# Substitutions at the interface between a nanobody and a bacterial esterase

The target was a bacterial esterase, an enzyme that hydrolyses ester bonds. The site combined helices and loops, with hydrophobic side chains lying beside exposed backbone and charged groups.

Target sequence: MPHVENDGVKIYYDSYGEGVPIVFLHPFSTNGGIWYFQTFPFAQTNHVIVIDHRGHGRSDKPATGYSIMEHADDVVAVLDALKVDRAVFVGNSIGGMIAMQLNLDHPQRVIGNLILSSGTGLGEGMPPEAGAAFQNDYIGAFGGLLEGAVSARSKRERPEILAVMKAHFSVPSNFPKHVFDAATADPNGVFAWNIKDRLSSIQAPTLVVAGEEDLATTVANNQLLADNIPGAELRVIKDVGHFYQLERPSEFNELLRGFVARVAREASLVS

Starting nanobody: QVQLQESGGGLVQPGGSLRLSCAASGTKLVFSSTGWYRQAPGKERELVASINFFLRTNYAESVEGRFTISRDNVKNTLYLQMNSLKPEDTAMYYCRDFNTDSWGQGTQVTVSS

All structures and effects reported here came from computational prediction rather than measurement. Numbering is sequential along each chain, with no antibody scheme applied. The nanobody ends at residue 113, so every higher number belongs to the esterase.

At the start, the nanobody's CDR2 loop set Phe53 and Phe54 against the target's Phe134 and Leu145, while all three CDR loops met its Leu215. Each round altered the reference, meaning the best design so far, and was compared with it.

## Round 1: S33E+S50T+F53Y

With S33E+S50T+F53Y, predicted binding was far weaker. The nanobody's Ser33 and Ser50 had lain against the target's Leu215, and Phe53 against Phe134, Ala141, Gly144 and Leu145. The variant could not be placed reliably, so a penalty for putting charge beside Leu215 remained conjecture.

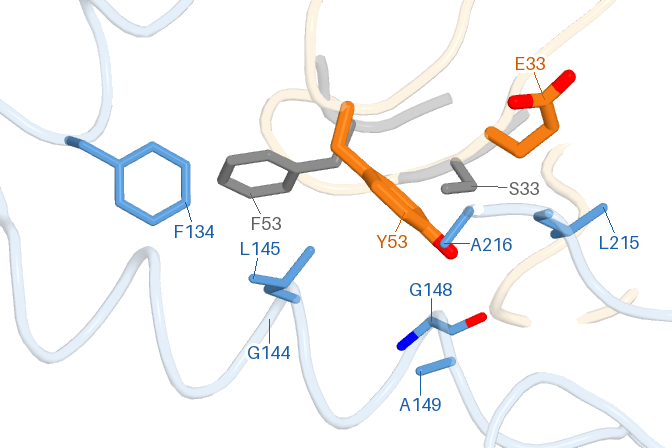
F53Y and S33E near target Phe134, Leu145 and Leu215, with old side chains gray, new ones orange and target residues blue. Only one of the repeated predictions is pictured each time, with dashes for its possible hydrogen bonds; only those that persist from model to model count as bonds in the text.

## Round 2: F31H+N58E

F31H+N58E was expected to enhance affinity and became the reference. In CDR1, His31 kept phenylalanine's contacts with the target's Gly140 and Ala141 but gave up Ala133. Glu58 touched Thr218, as asparagine had. The nanobody's Arg56 lost Pro127 and a hydrogen bond to Gly125, settling against Leu122. These shifts offered no clear explanation for the gain.

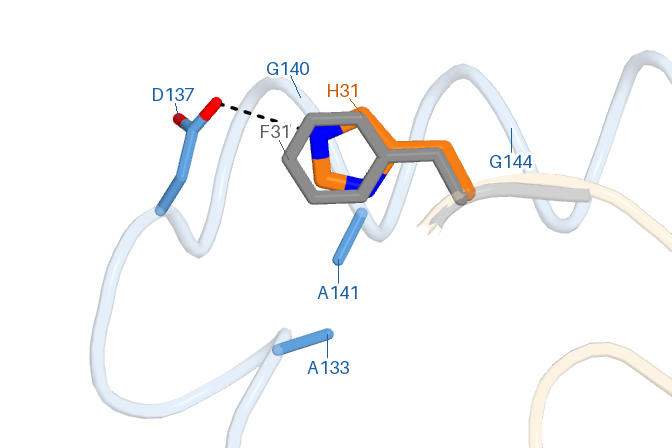
F31H beside target Ala133, Gly140 and Ala141.

## Round 3: F53P+R56I

The F53P+R56I variant was expected to be a weaker binder. Pro53 retained the target's Leu145 but traded Ala216, which Phe53 had reached in the new reference, for Ala141. Ile56 touched Met126, forfeiting arginine's hydrogen bond to the Leu122 backbone. The nanobody's Asn52 also lost its bond to Leu215, suggesting a less securely anchored CDR2.

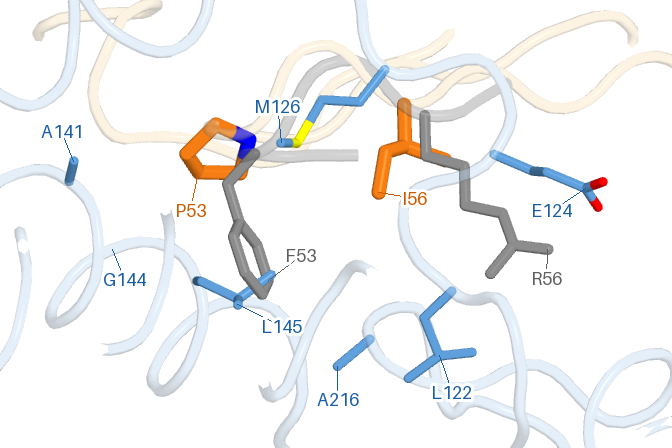
F53P and R56I with target Leu122, Met126, Ala141 and Leu145.

## Round 4: F98L+D101I

Predicted binding was weaker after F98L+D101I in CDR3. Leu98 preserved phenylalanine's contact with the target's Leu215 and its backbone hydrogen bond to Lys155, adding Gly148. Ile101 kept Ala152 and also touched Lys155. The added contacts may not have compensated for removing an aromatic ring and a negative charge near lysine.

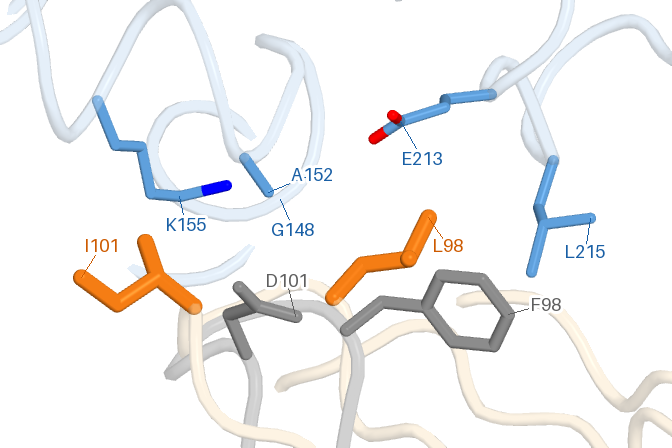
F98L and D101I near target Ala152, Lys155 and Leu215.

## Round 5: F54I+E58Y+D101V

F54I+E58Y+D101V was expected to reduce affinity sharply. The nanobody's Phe54 had occupied a hydrophobic pocket formed by the target's Met126, Phe134, Leu145, Phe180 and Phe191, while Glu58 met Thr218 and Asp101 met Ala152. No dependable complex emerged. Branched isoleucine may have filled the pocket poorly, although the other substitutions could have contributed.

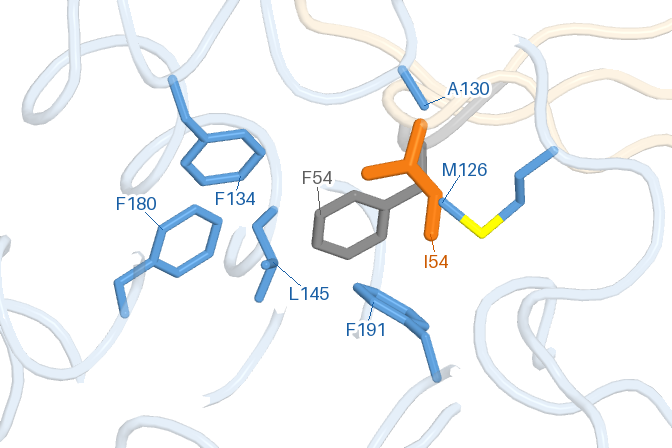
F54I, overlaid on the reference pose, among target Met126, Phe134, Phe180 and Phe191.

## Round 6: S33G+N52G+L55Q

S33G+N52G+L55Q made predicted binding much weaker. Ser33 and Asn52 had touched the target's Leu215, with Asn52 bonding to its backbone, and Leu55 had rested on Pro127, Glu129 and Ala130. The new arrangement was uncertain, but glycines would remove side-chain contacts and could loosen both loops.

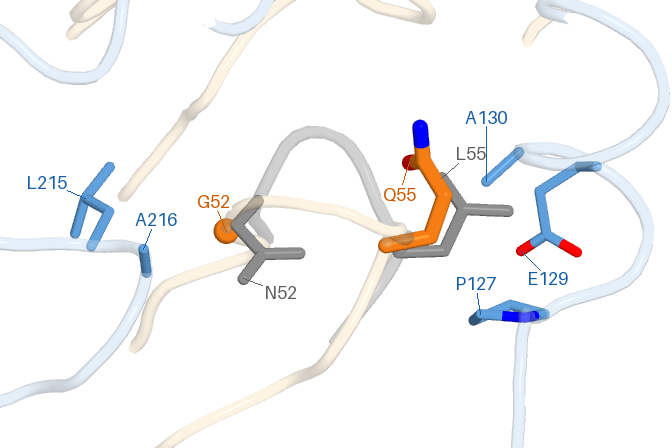
L55Q and N52G near target Pro127, Glu129 and Leu215.

## Round 7: F54N+R96K

A far weaker binder was expected from F54N+R96K. The nanobody's Arg96 had only grazed the target's Ala152 and Glu213, whereas Phe54 had filled the pocket. Small, polar asparagine in that hydrophobic setting was the likelier cause, though the variant's position was too uncertain to confirm it.

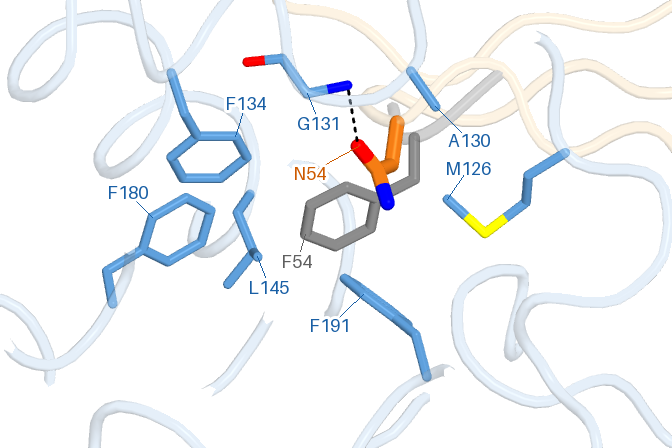
F54N among target Met126, Phe134, Leu145 and Phe191.

## Round 8: H31F+R56S+F98Q

Predicted affinity fell steeply with H31F+R56S+F98Q. Restored Phe31 exchanged the target's Gly140 for Ala133. Ser56 scarcely reached Leu122, losing arginine's hydrogen bond, and the nanobody's Phe54 lost Phe134. Gln98 kept phenylalanine's contacts and added bonds to the Gly148 and Glu213 backbones, apparently too little to offset the losses.

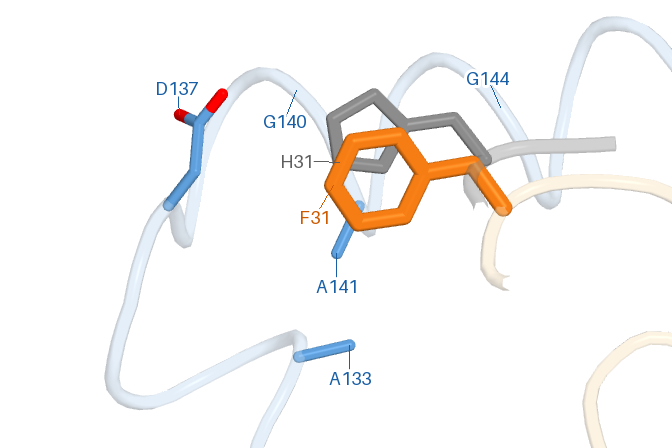
H31F beside target Ala133, Gly140 and Ala141.

## Round 9: K28T+S33A+F53H

Predicted binding was stronger with K28T+S33A+F53H, which replaced the round 2 design as the reference. Phe53 had touched the target's Leu145 and Ala216; His53 lay along Gly144, Leu145 and Gly148 and hydrogen-bonded to the Gly144 backbone. Glycines leave a helix backbone accessible, plausibly suiting a compact polar ring.

Ala33 retained serine's contact with Leu215, position 28 had no consistent partner before or after, and the nanobody's Glu58 gained a bond to Asn221. No substitution's contribution was isolated.

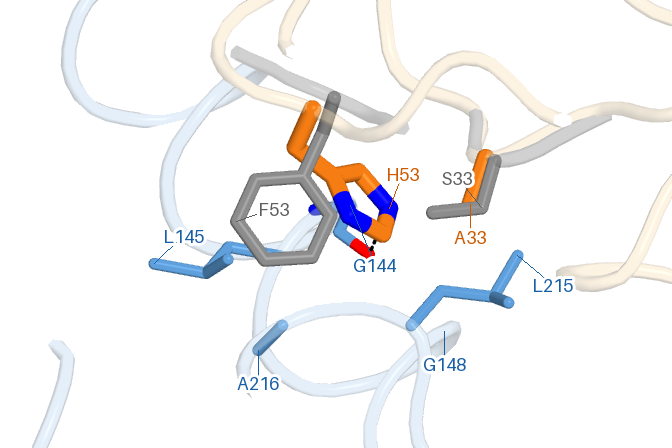
F53H and S33A with target Gly144, Leu145, Gly148 and Leu215.

## Round 10: F54Y+F98I

F54Y+F98I was expected to reduce affinity greatly. Phe54 had sat in the target's pocket and Phe98 against its Leu215, but the variant yielded no trustworthy arrangement. The pocket may have lacked room or a partner for tyrosine's hydroxyl, and losing the ring at position 98 may also have mattered.

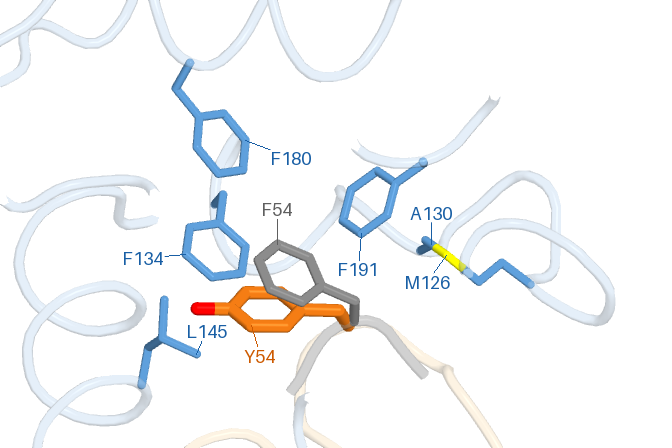
F54Y, overlaid on the reference pose, among target Phe134, Leu145, Phe180 and Phe191.

## Round 11: F54L+L55R

The F54L+L55R variant was expected to be a much weaker binder. Leu54 still met the target's Met126, Phe134 and Phe191 but missed Leu145 and Phe180, suggesting an underfilled pocket. Arg55 kept Pro127 while losing Glu129 and Ala130. The neighbouring His53 also lost its bond to Gly144.

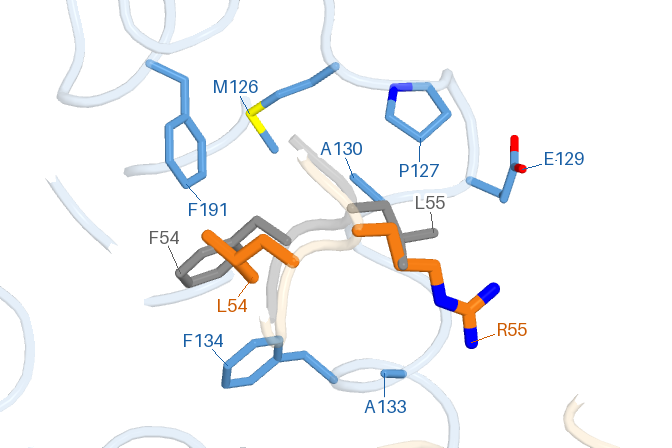
F54L and L55R near target Met126, Pro127, Phe134 and Phe191.

## Round 12: H53F+E58F

After H53F+E58F, predicted binding was far weaker. Phe53 retained the target's Leu145 and Gly148, but its ring could not hydrogen-bond to Gly144. Phe58 lost glutamate's contacts with Thr218 and Asn221 and found no lasting replacement. The reference's salt bridge between nanobody Arg96 and target Glu213 disappeared too, so the cost was probably shared among polar contacts.

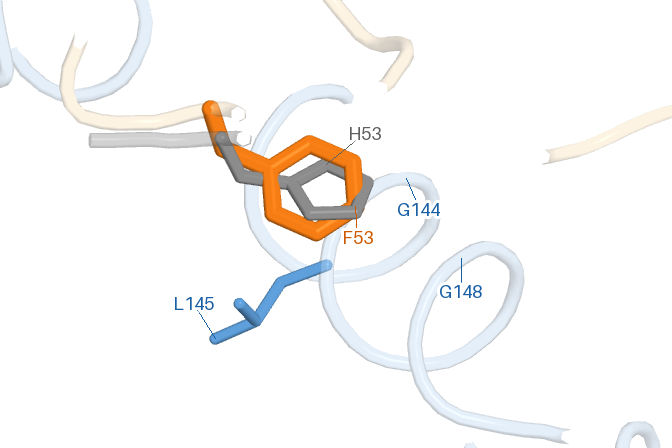
H53F beside target Gly144, Leu145 and Gly148.

## Round 13: H53F+F98Q+N99R

H53F+F98Q+N99R brought a large drop in predicted affinity. Both His53 and Asn99 had bonded to the target's Gly144 backbone, and neither replacement did, although Arg99 still contacted Gly144, Glu147 and Lys155. Gln98 again added bonds to Gly148 and Glu213 without rescuing the design. Hydrogen bonding to Gly144 therefore appeared valuable.

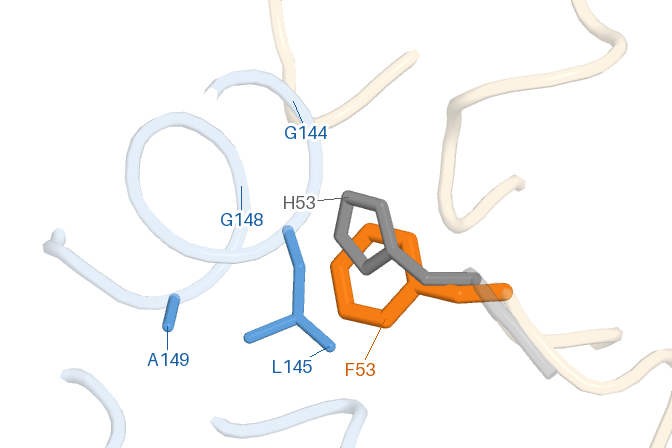
H53F with target Gly144, Leu145, Gly148 and Ala149.

## Round 14: R96L+N99K

Much weaker binding was predicted for R96L+N99K. Leu96 made no sustained contact where arginine had formed the salt bridge with the target's Glu213. Lys99 kept Glu147 and Lys155 but touched Gly144 without asparagine's hydrogen bond. These losses probably outweighed a new bond from the nanobody's His53 to the Leu145 backbone.

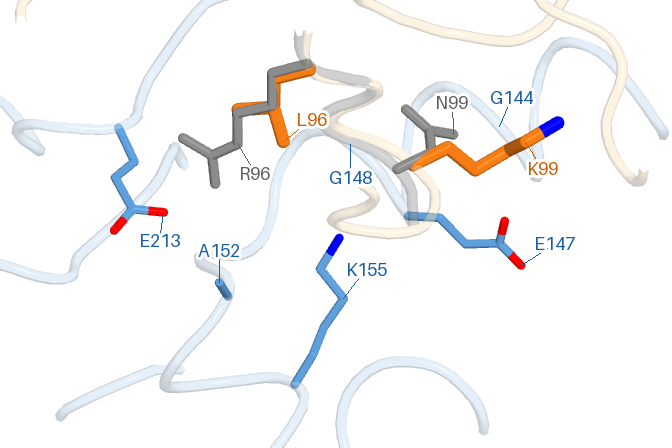
N99K and R96L near target Gly144, Glu147, Lys155 and Glu213.

## Round 15: S50T+F98W

S50T+F98W was expected to enhance affinity, and both substitutions were kept. Thr50 touched the target's Leu215, as serine had. Trp98 preserved phenylalanine's contacts with Leu215 and Lys155 and added a hydrogen bond to the Glu213 backbone, while the nanobody's Glu58 lost its bond to Asn221. Glutamine had also bonded to Glu213, so tryptophan's advantage may have been pairing a donor with an aromatic surface. Its effect was not separated from that of Thr50.

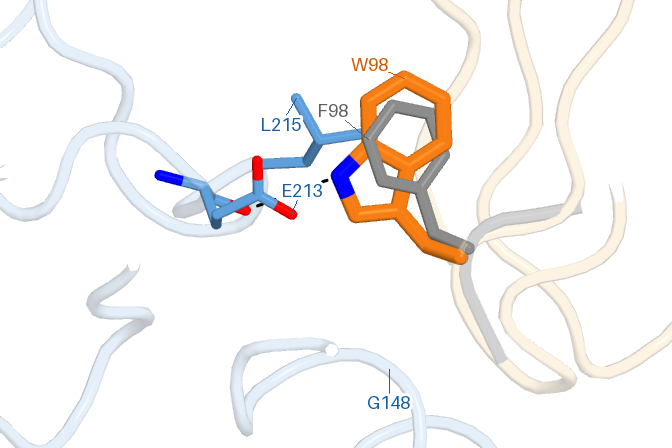
F98W beside target Gly148, Glu213 and Leu215.

## The resulting design

The round 15 design was the best overall, with far stronger predicted binding than the start and a confidently modelled interface. It carried K28T+F31H+S33A+S50T+F53H+N58E+F98W.

Final nanobody: QVQLQESGGGLVQPGGSLRLSCAASGTTLVHSATGWYRQAPGKERELVATINHFLRTEYAESVEGRFTISRDNVKNTLYLQMNSLKPEDTAMYYCRDWNTDSWGQGTQVTVSS

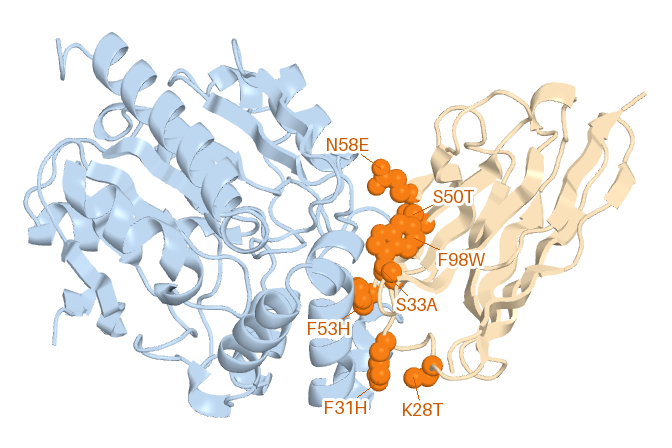
The whole final complex, with the target pale blue, the nanobody pale orange and side chains that differ from the start as orange spheres.

## What this target wants from a binder

Because substitutions always came in groups, preferences at single positions are inferences. In CDR2, the predictions favored Phe54 in the hydrophobic pocket, flanked by nonpolar Leu55 and a hydrogen-bonding ring, His53. They also favored polar side chains that reach the target's backbone: His53 and Asn99 at Gly144, and Asn52 at Leu215. Aromatic Trp98 and small residues at nanobody positions 33 and 50 suited the surroundings of Leu215. His31, Arg56 and Glu58 added further contacts, while Arg96 and Asp101 formed salt bridges with the target's Glu213 and Lys155.

The predictions disfavored every variant that replaced Phe54, even with leucine or tyrosine, and every one lacking an aromatic ring at position 98. They also argued against glycine or proline at the tested loop positions, and against exchanging a hydrogen-bonding or charge-paired side chain for one that merely touches the target.